Researcher: The target is an archaeal 16S rRNA aminocarboxypropyltransferase.

Target sequence: MIPVIIYDKCQCDPKKCTAKRMLKFGLGREAKTLGAIPSGSIVLSPFSDRALSPADIGHAHKGLVVMDLTWTNIDEFPRLRRVEERALPYLLASNPINWGRPMELNSAEAVMAALIILGQREQAETFMGRFNWAPEFMRLNGAMLDDYSKAKDSTEVVRIQNEYIESVTGGNSGSDDSSDRESRQSSSS

Starting minibinder: REEAIYELLRYLIKTKGFEPLSYNYQMVIFGKDEESLRKLLREKFTDEEVDELVRLWRKIKSQ

The two are predicted to dock like this:
Amino acid sequence: MIPVIIYDKCQCDPKKCTAKRMLKFGLGREAKTLGAIPSGSIVLSPFSDRALSPADIGHAHKGLVVMDLTWTNIDEFPRLRRVEERALPYLLASNPINWGRPMELNSAEAVMAALIILGQREQAETFMGRFNWAPEFMRLNGAMLDDYSKAKDSTEVVRIQNEYIESVTGGNSGSDDSSDRESRQSSSS
Amino acid sequence: REEAIYELLRYLIKTKGFEPLSYNYQMVIFGKDEESLRKLLREKFTDEEVDELVRLWRKIKSQ
Repeated sequence: MIPVIIYDKCQCDPKKCTAKRMLKFGLGREAKTLGAIPSGSIVLSPFSDRALSPADIGHAHKGLVVMDLTWTNIDEFPRLRRVEERALPYLLASNPINWGRPMELNSAEAVMAALIILGQREQAETFMGRFNWAPEFMRLNGAMLDDYSKAKDSTEVVRIQNEYIESVTGGNSGSDDSSDRESRQSSSS
Repeated sequence: REEAIYELLRYLIKTKGFEPLSYNYQMVIFGKDEESLRKLLREKFTDEEVDELVRLWRKIKSQ
């Protein structure tokens, strides 16, 4: 199993904080300071310019880090120099507070998604009995996560997410116009 | 609100292609005021693109 590492400085209500719940359930271990984050680990950051992909598995064995912070600006996110920062691709939140919102996953949703993209589905399944929203997360995101987990690198993950976003936003963006005619045609047909 | 967010995502895909979407999305969504947002966006986007991104930001904030 990949070492899941939780850096939790959020001052949120503990019953709403999924980082604290992951620690309680033994789904990860706490890093109490930035210095406790392993060198060469994956750090999930929405401000990274590189999408997480299956190619990151080697770094992920050093650690998969989620940072649960209270932040309102891009400048408030800590910048670490000895780690591999990665952003998750387009996914939908499934928790009751943010259900259906693109790009607004909570910490536990983010870890579950990252584990699946990294090919660690068995580890991700340990979340299913611990979070009531976890089955719904798989229902909403399963097809996308399967496609992302088969990508060869970050560039391919970005291509896949863009295709999904185009398909969701309507028929004029169905099959990508740059590939053919922006029809309902998939790239496989 | 979701419609405005998807309008933003499509615009970012159109302008930046295969760049990781999350960074550009977060630059817009976490904008606190129009002046600071324009300053930040000018580093990466043309003046015309900045105008459209600010319009989308206003639309998202008003919903």

All structures and binding effects here are computed predictions, with no experimental measurements behind them.

The first design changes the binder by Tyr23→Trp/Lys32→His. How does it fare?

Modeller: Tyr23, in helix 2, rests against target Phe47 and Ile74, while loop residue Lys32 grazes target Thr72. The design is inferior to the start by the score and has no reliable pose. Tryptophan may be too bulky here, but there are no contacts to confirm that.

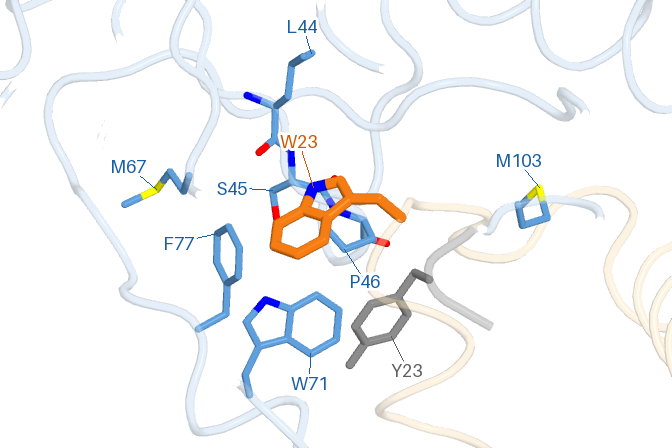
Tyr23→Trp overlaid on the earlier pose, with the old side chain gray, the new one orange, and target residues including Pro46, Trp71 and Met103 blue. Each close-up shows one of several predicted models, with close polar atoms joined by dashes; the text counts only contacts that most of the models share.

Researcher: What about Tyr6→Phe/Leu21→Phe?

Modeller: Tyr6, in helix 1, hydrogen-bonds to target Tyr90 and touches target Pro102, Val168 and Thr169. Leu21, in helix 2, meets target Gln161. By the score this pair is inferior, and its placement is uncertain. Losing the tyrosine hydroxyl could matter, as could the larger residue at 21.

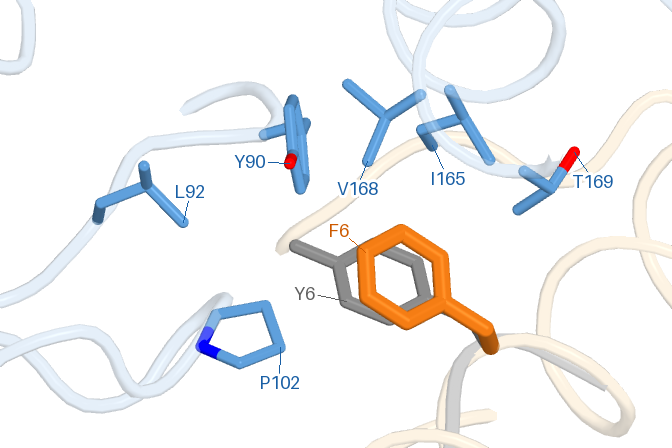
Tyr6→Phe overlaid on the earlier pose, near target Tyr90, Pro102 and Val168.

Researcher: And Leu21→Phe/Gln26→Met?

Modeller: Besides Leu21's contact with target Gln161, this involves Gln26 in helix 2, which lies against target Pro46 and Phe47. The result is inferior by the score. No dependable pose emerges, so the cause stays open.

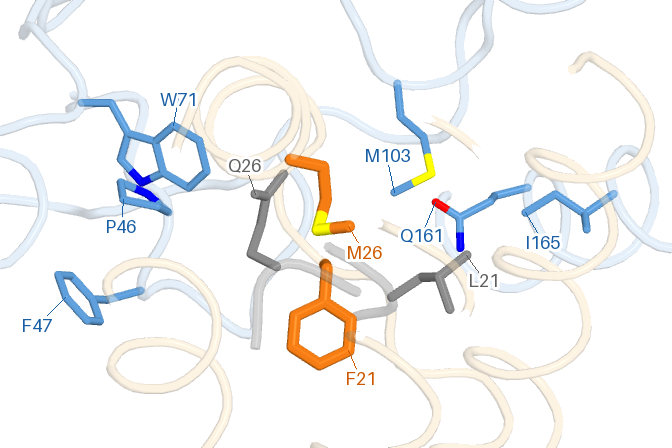
Leu21→Phe/Gln26→Met with target Pro46, Phe47, Met103 and Gln161.

Researcher: What does Tyr6→Ile/Lys32→Gln do?

Modeller: It replaces the tyrosine bonded to target Tyr90 and the lysine brushing target Thr72. The score rates it inferior, so the starting design remains the baseline. The binder cannot be placed reliably. Both replacements for Tyr6 lack its hydroxyl, which suggests that bond is useful.

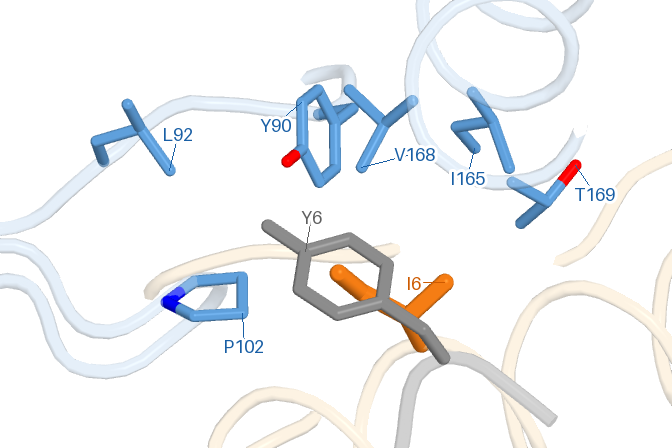
Tyr6→Ile beside target Tyr90, Pro102 and Thr169.

Researcher: How about Ser22→Ile/Phe30→His?

Modeller: Both sit in helix 2. Ser22 hydrogen-bonds to the backbone of target Pro46, and Phe30 leans on target Trp71 and Thr72. This design is far superior by the score and becomes the baseline.

The pose shifts, with Ile22 nestling against target Pro46, Leu88 and Met103, and His30 hydrogen-bonding to target Glu104. Binder Leu9 also reaches target Met103 and binder Arg10 bonds to the backbone of target Ile165, although binder Gly17 loses its bond to target Asn162. Covering a nonpolar patch while adding a polar partner probably helps, but neither substitution can take sole credit.

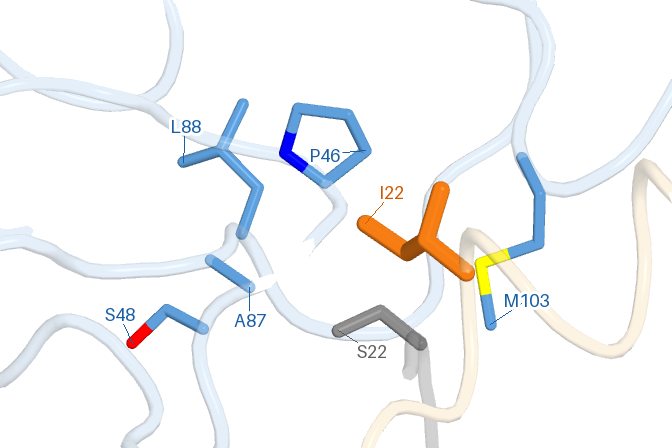
Ser22→Ile among target Pro46, Leu88 and Met103.

Researcher: From there, what happens with Leu21→Phe/His30→Lys?

Modeller: Leu21 now touches target Met103, and His30 bonds to target Glu104. The pair is far inferior by the score. Phe21 spreads across target Met103, Gln161 and Ile165, but Lys30 finds no lasting partner. The lost bond may be costly, though every design containing Phe21 has also fallen short.

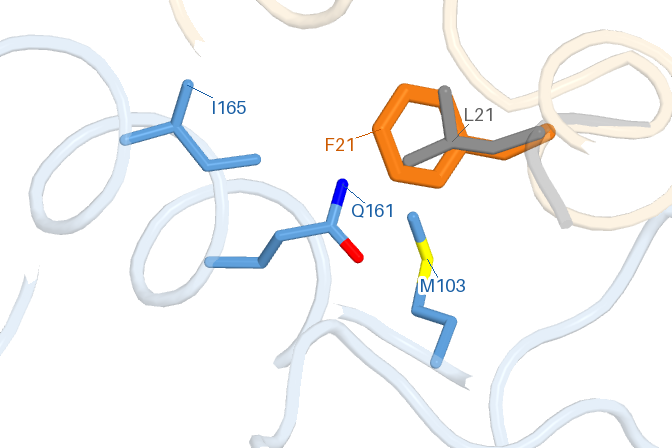
Leu21→Phe with target Met103, Gln161 and Ile165.

Researcher: And Glu2→Arg/Phe18→Leu?

Modeller: Glu2, in helix 1, has no stable contact. Loop residue Phe18 sits between the target's loops, at Asp49, Arg50, Ala51, Ala87 and Pro89, and its helix, at Val158 and Gln161. By the score, the design is far inferior. In a shifted pose, Arg2 just brushes target Gly100 and Leu18 hardly reaches target Val158. Leucine probably cannot fill the ring's space.

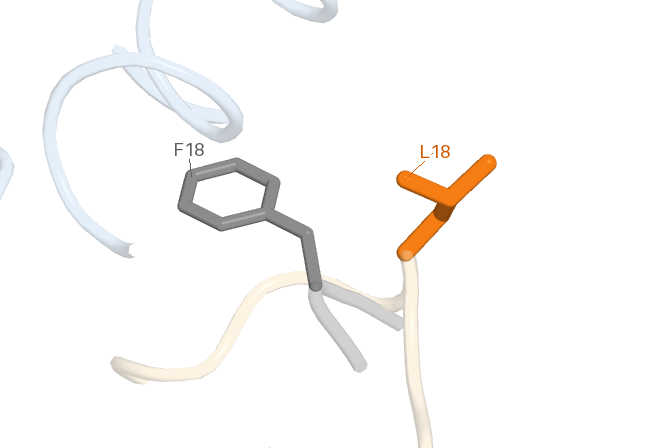
Phe18→Leu, with the old binder overlaid on the new pose and no target residue near enough to draw.

Researcher: What of Phe18→Glu/Ile29→Asp?

Modeller: Phe18 fills that same pocket, while Ile29, in helix 2, skims target Glu104. This one comes out inferior by the score. The binder shifts, Glu18 only grazes target Val158, and Asp29 lies near the similarly negative target Glu104. Lost packing and repulsion may both contribute.

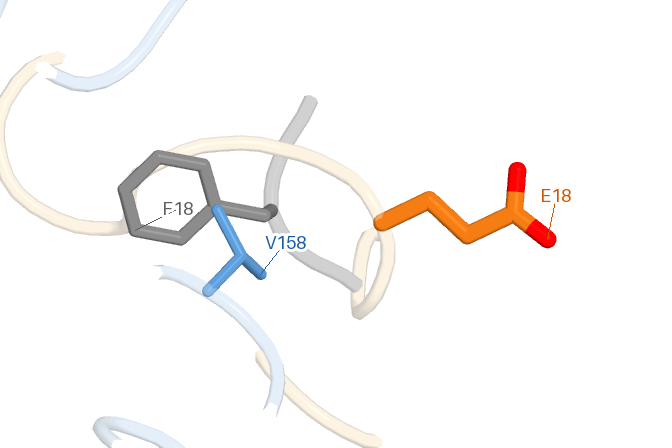
Phe18→Glu near target Val158, with the old binder overlaid on the new pose.

Researcher: How does Ile5→Lys/Ile13→Leu compare?

Modeller: In helix 1, Ile5 contacts target Pro102, and Ile13 contacts target Asn162 and Ile165. The score marks the design as far inferior. Leu13 keeps those partners. Lys5 forms a salt bridge with target Glu104 but approaches the positive target Arg101, and binder His30 loses its hydrogen bond. The new charge may disturb more than it adds.

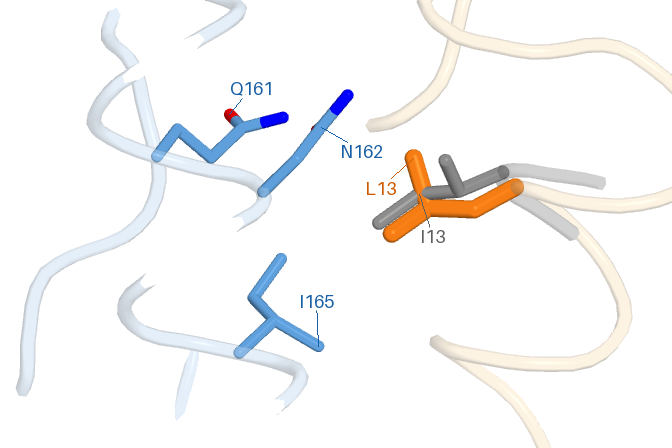
Ile13→Leu beside target Gln161, Asn162 and Ile165.

Researcher: And Glu2→Asp/Glu19→Asp?

Modeller: Glu2 has no regular partner, and loop residue Glu19 touches target Asp49 despite their shared charge. Shortening both is far inferior by the score. Neither aspartate holds a contact, and the binder adopts a different pose. The local contacts do not explain so large an effect.

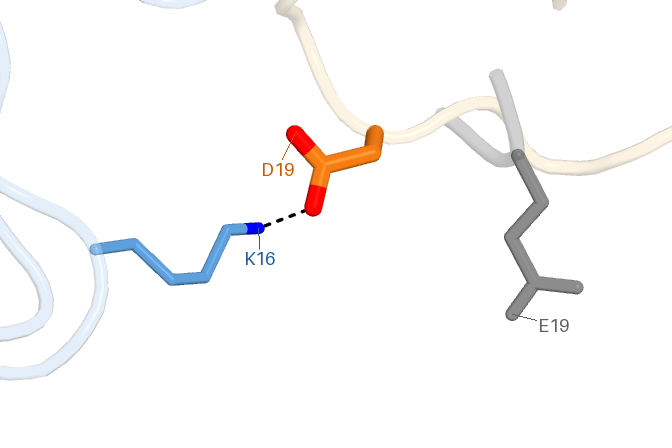
Glu19→Asp with target Lys16, the old binder overlaid on the new pose.

Researcher: What comes of Pro20→Leu/Tyr25→Trp?

Modeller: Pro20, in the loop, rests on target Phe47. Tyr25, in helix 2, covers target Pro102 and Met103. The outcome is far inferior by the score, with no trustworthy pose. A looser loop or an oversized ring could be responsible.

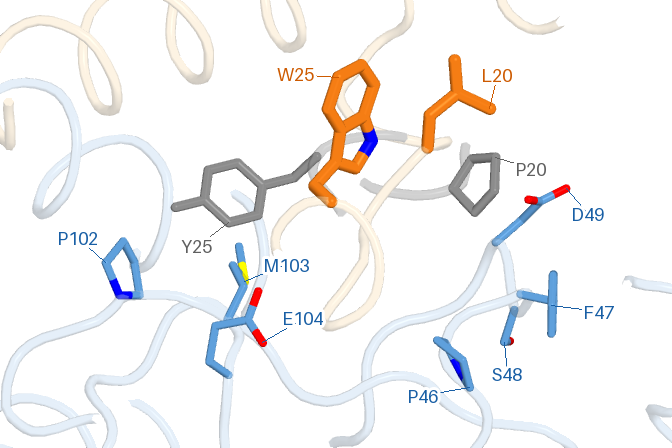
Pro20→Leu/Tyr25→Trp overlaid on the earlier pose, near target Phe47, Pro102 and Met103.

Researcher: How about Glu19→Gln/Ile29→Lys?

Modeller: Glu19 sits against target Asp49, and Ile29 lightly touches target Glu104. By the score this is far inferior. Yet Gln19 keeps its contact without the repulsion, and Lys29 makes a salt bridge with target Glu104. Losses elsewhere may outweigh that: binder Arg10 loses its backbone bond, Phe18 leaves target Pro89, and Tyr25 stops packing against target Pro102.

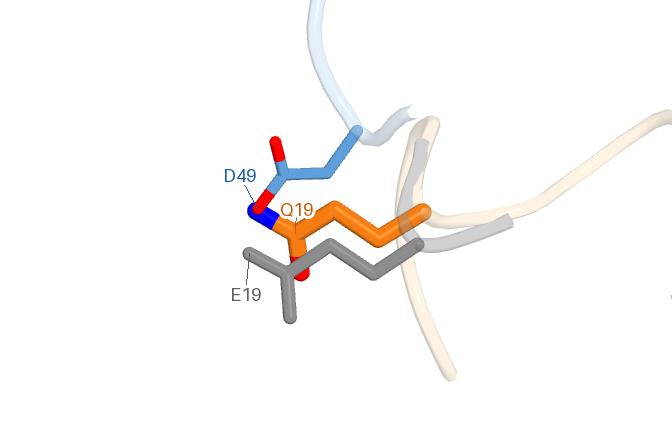
Glu19→Gln beside target Asp49.

Researcher: And Ile5→Ser/Gln26→Ala?

Modeller: Ile5 meets target Pro102, and in this baseline Gln26 hydrogen-bonds to the backbone of target Met103. The design proves far inferior by the score. Ser5 still touches that proline and Ala26 meets target Pro46 and Phe47, but the bond is gone and the pose moves. The smaller side chains probably brace the binder less well.

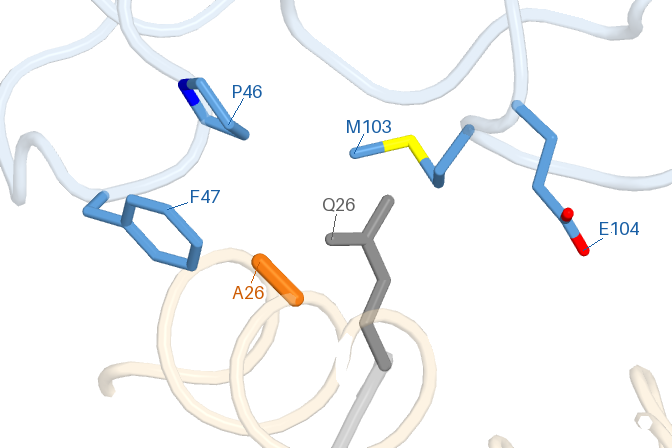
Gln26→Ala with target Pro46, Phe47, Met103 and Glu104.

Researcher: What does Pro20→Gly/Leu21→Ala give?

Modeller: Pro20 and Leu21 contact target Phe47 and Met103, respectively. Trimming them is far inferior by the score and leaves the pose unresolved. Added flexibility and reduced nonpolar surface are plausible causes.

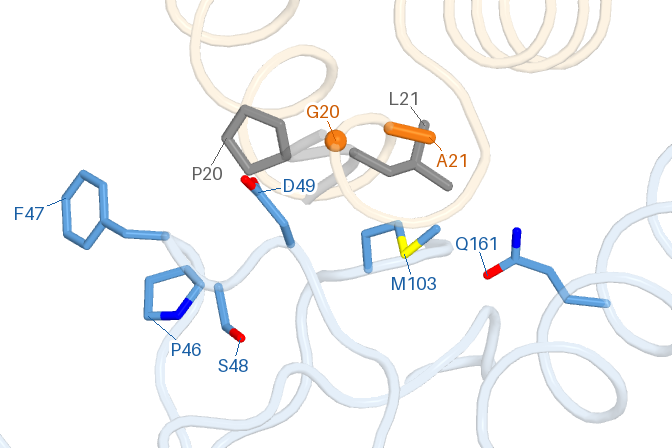
Pro20→Gly/Leu21→Ala overlaid on the earlier pose, near target Phe47, Asp49 and Met103.

Researcher: And Phe18→Ile/Glu43→Lys?

Modeller: Phe18 occupies its pocket by target Pro89 and Val158, while Glu43, in helix 3, has no persistent contact. The score places this design as far inferior. The pose shifts, Ile18 meets only target Asn162, and Lys43 stays unengaged. No replacement for Phe18 has kept its broad contacts, suggesting the ring matters, though each came with a second substitution.

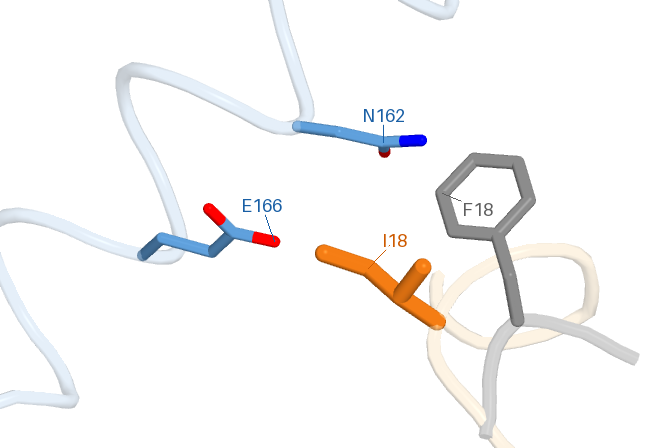
Phe18→Ile near target Asn162 and Glu166, with the old binder overlaid on the new pose.

Researcher: What about Ile22→Ser/Gln26→Met?

Modeller: Ile22 covers target Pro46, Leu88 and Met103, and Gln26 bonds to that methionine's backbone. The pair is inferior by the score. Ser22 retains only target Pro46, while Met26 trades the bond for contact with target Trp71 and Glu104. Either loss could account for it.

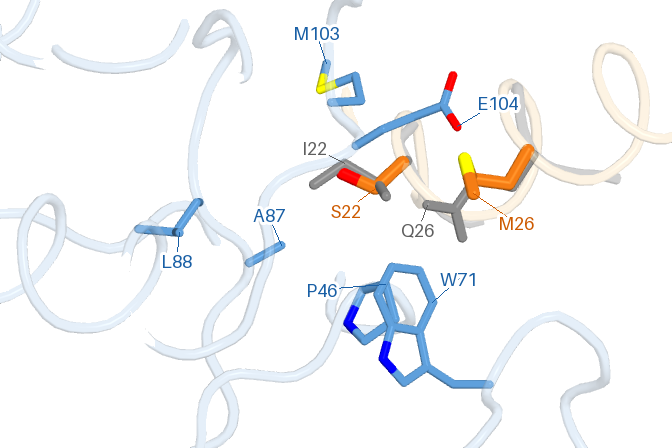
Ile22→Ser/Gln26→Met among target Pro46, Trp71, Leu88 and Met103.

Researcher: And Ile22→Ser/Gln26→Arg?

Modeller: The same nonpolar patch and backbone bond are involved. By the score, this too is inferior. Arg26 preserves the bond to target Met103, while Ser22 again touches only target Pro46. That points toward the value of Ile22's packing, without isolating it.

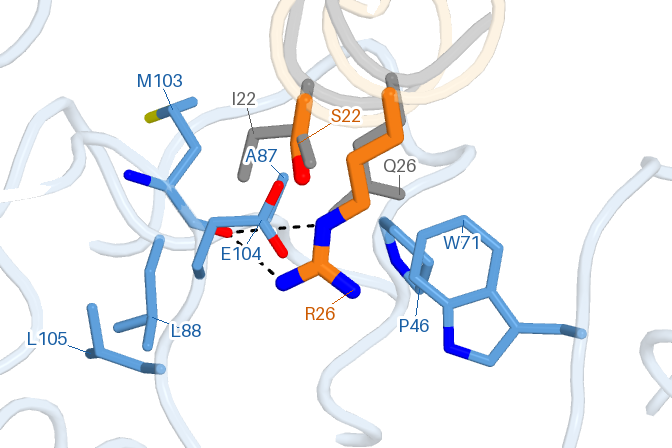
Ile22→Ser/Gln26→Arg among target Pro46, Leu88, Met103 and Glu104.

Researcher: How does Arg10→Trp/Pro20→Arg fare?

Modeller: Arg10, in helix 1, bonds to the backbone of target Ile165 and touches target Glu166. Pro20 lies on target Phe47. The design is superior by the score and becomes the baseline.

Trp10 gives up the bond and lies across target Ile165 and Glu166. Arg20 keeps the contact with target Phe47 and adds a backbone hydrogen bond to target Asp49, whose charge is no longer close to that of binder Glu19. Broad packing on the helix and a better-matched loop may both help. Proline is evidently not essential at 20.

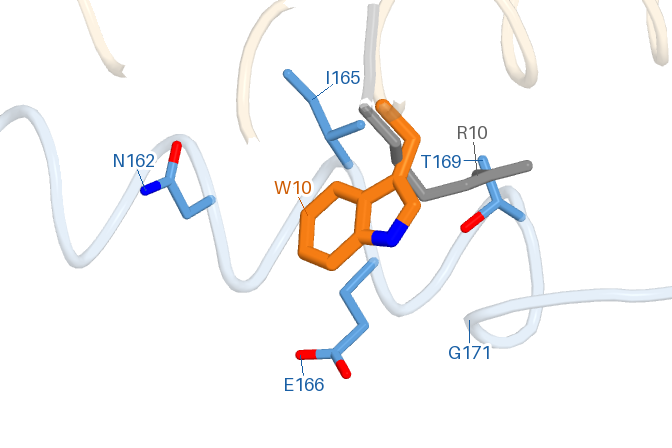
Arg10→Trp beside target Ile165, Glu166 and Thr169.

Researcher: Which design is best overall?

Modeller: That one, which carries Arg10→Trp/Pro20→Arg/Ser22→Ile/Phe30→His. It is far superior to the start by the score, and its interface is predicted with confidence.

Final sequence: REEAIYELLWYLIKTKGFERLIYNYQMVIHGKDEESLRKLLREKFTDEEVDELVRLWRKIKSQ

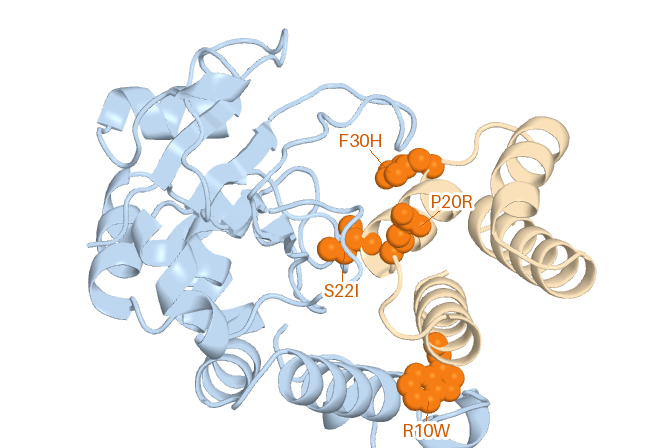
The final complex, with the target pale blue, the binder pale orange, and side chains that differ from the start as orange spheres.

Researcher: So what does this target want from a binder?

Modeller: The predictions favor a nonpolar core edged with hydrogen bonds, although paired substitutions make each position's role an inference. That means an aromatic ring at binder position 18, between the target's loops and helix, and a branched hydrophobic residue at 22, against target Pro46, Leu88 and Met103. Binder Ile5, Leu9, Leu21 and Tyr25 together cover target Pro102 and Met103, while binder Trp10 and Ile13 lie along the helix around target Ile165.

The favored polar links run from binder Tyr6 to target Tyr90, Arg20 to target Asp49, Gln26 to the backbone of target Met103, and His30 to target Glu104.

The predictions disfavor designs that replace binder Phe18 or Tyr6, shrink 22, enlarge 21, 23 or 25, or trim 20 and 21 together. They also give little reason to add lysines aimed at target Glu104, since both designs that gain that salt bridge lose other contacts and are far inferior by the score.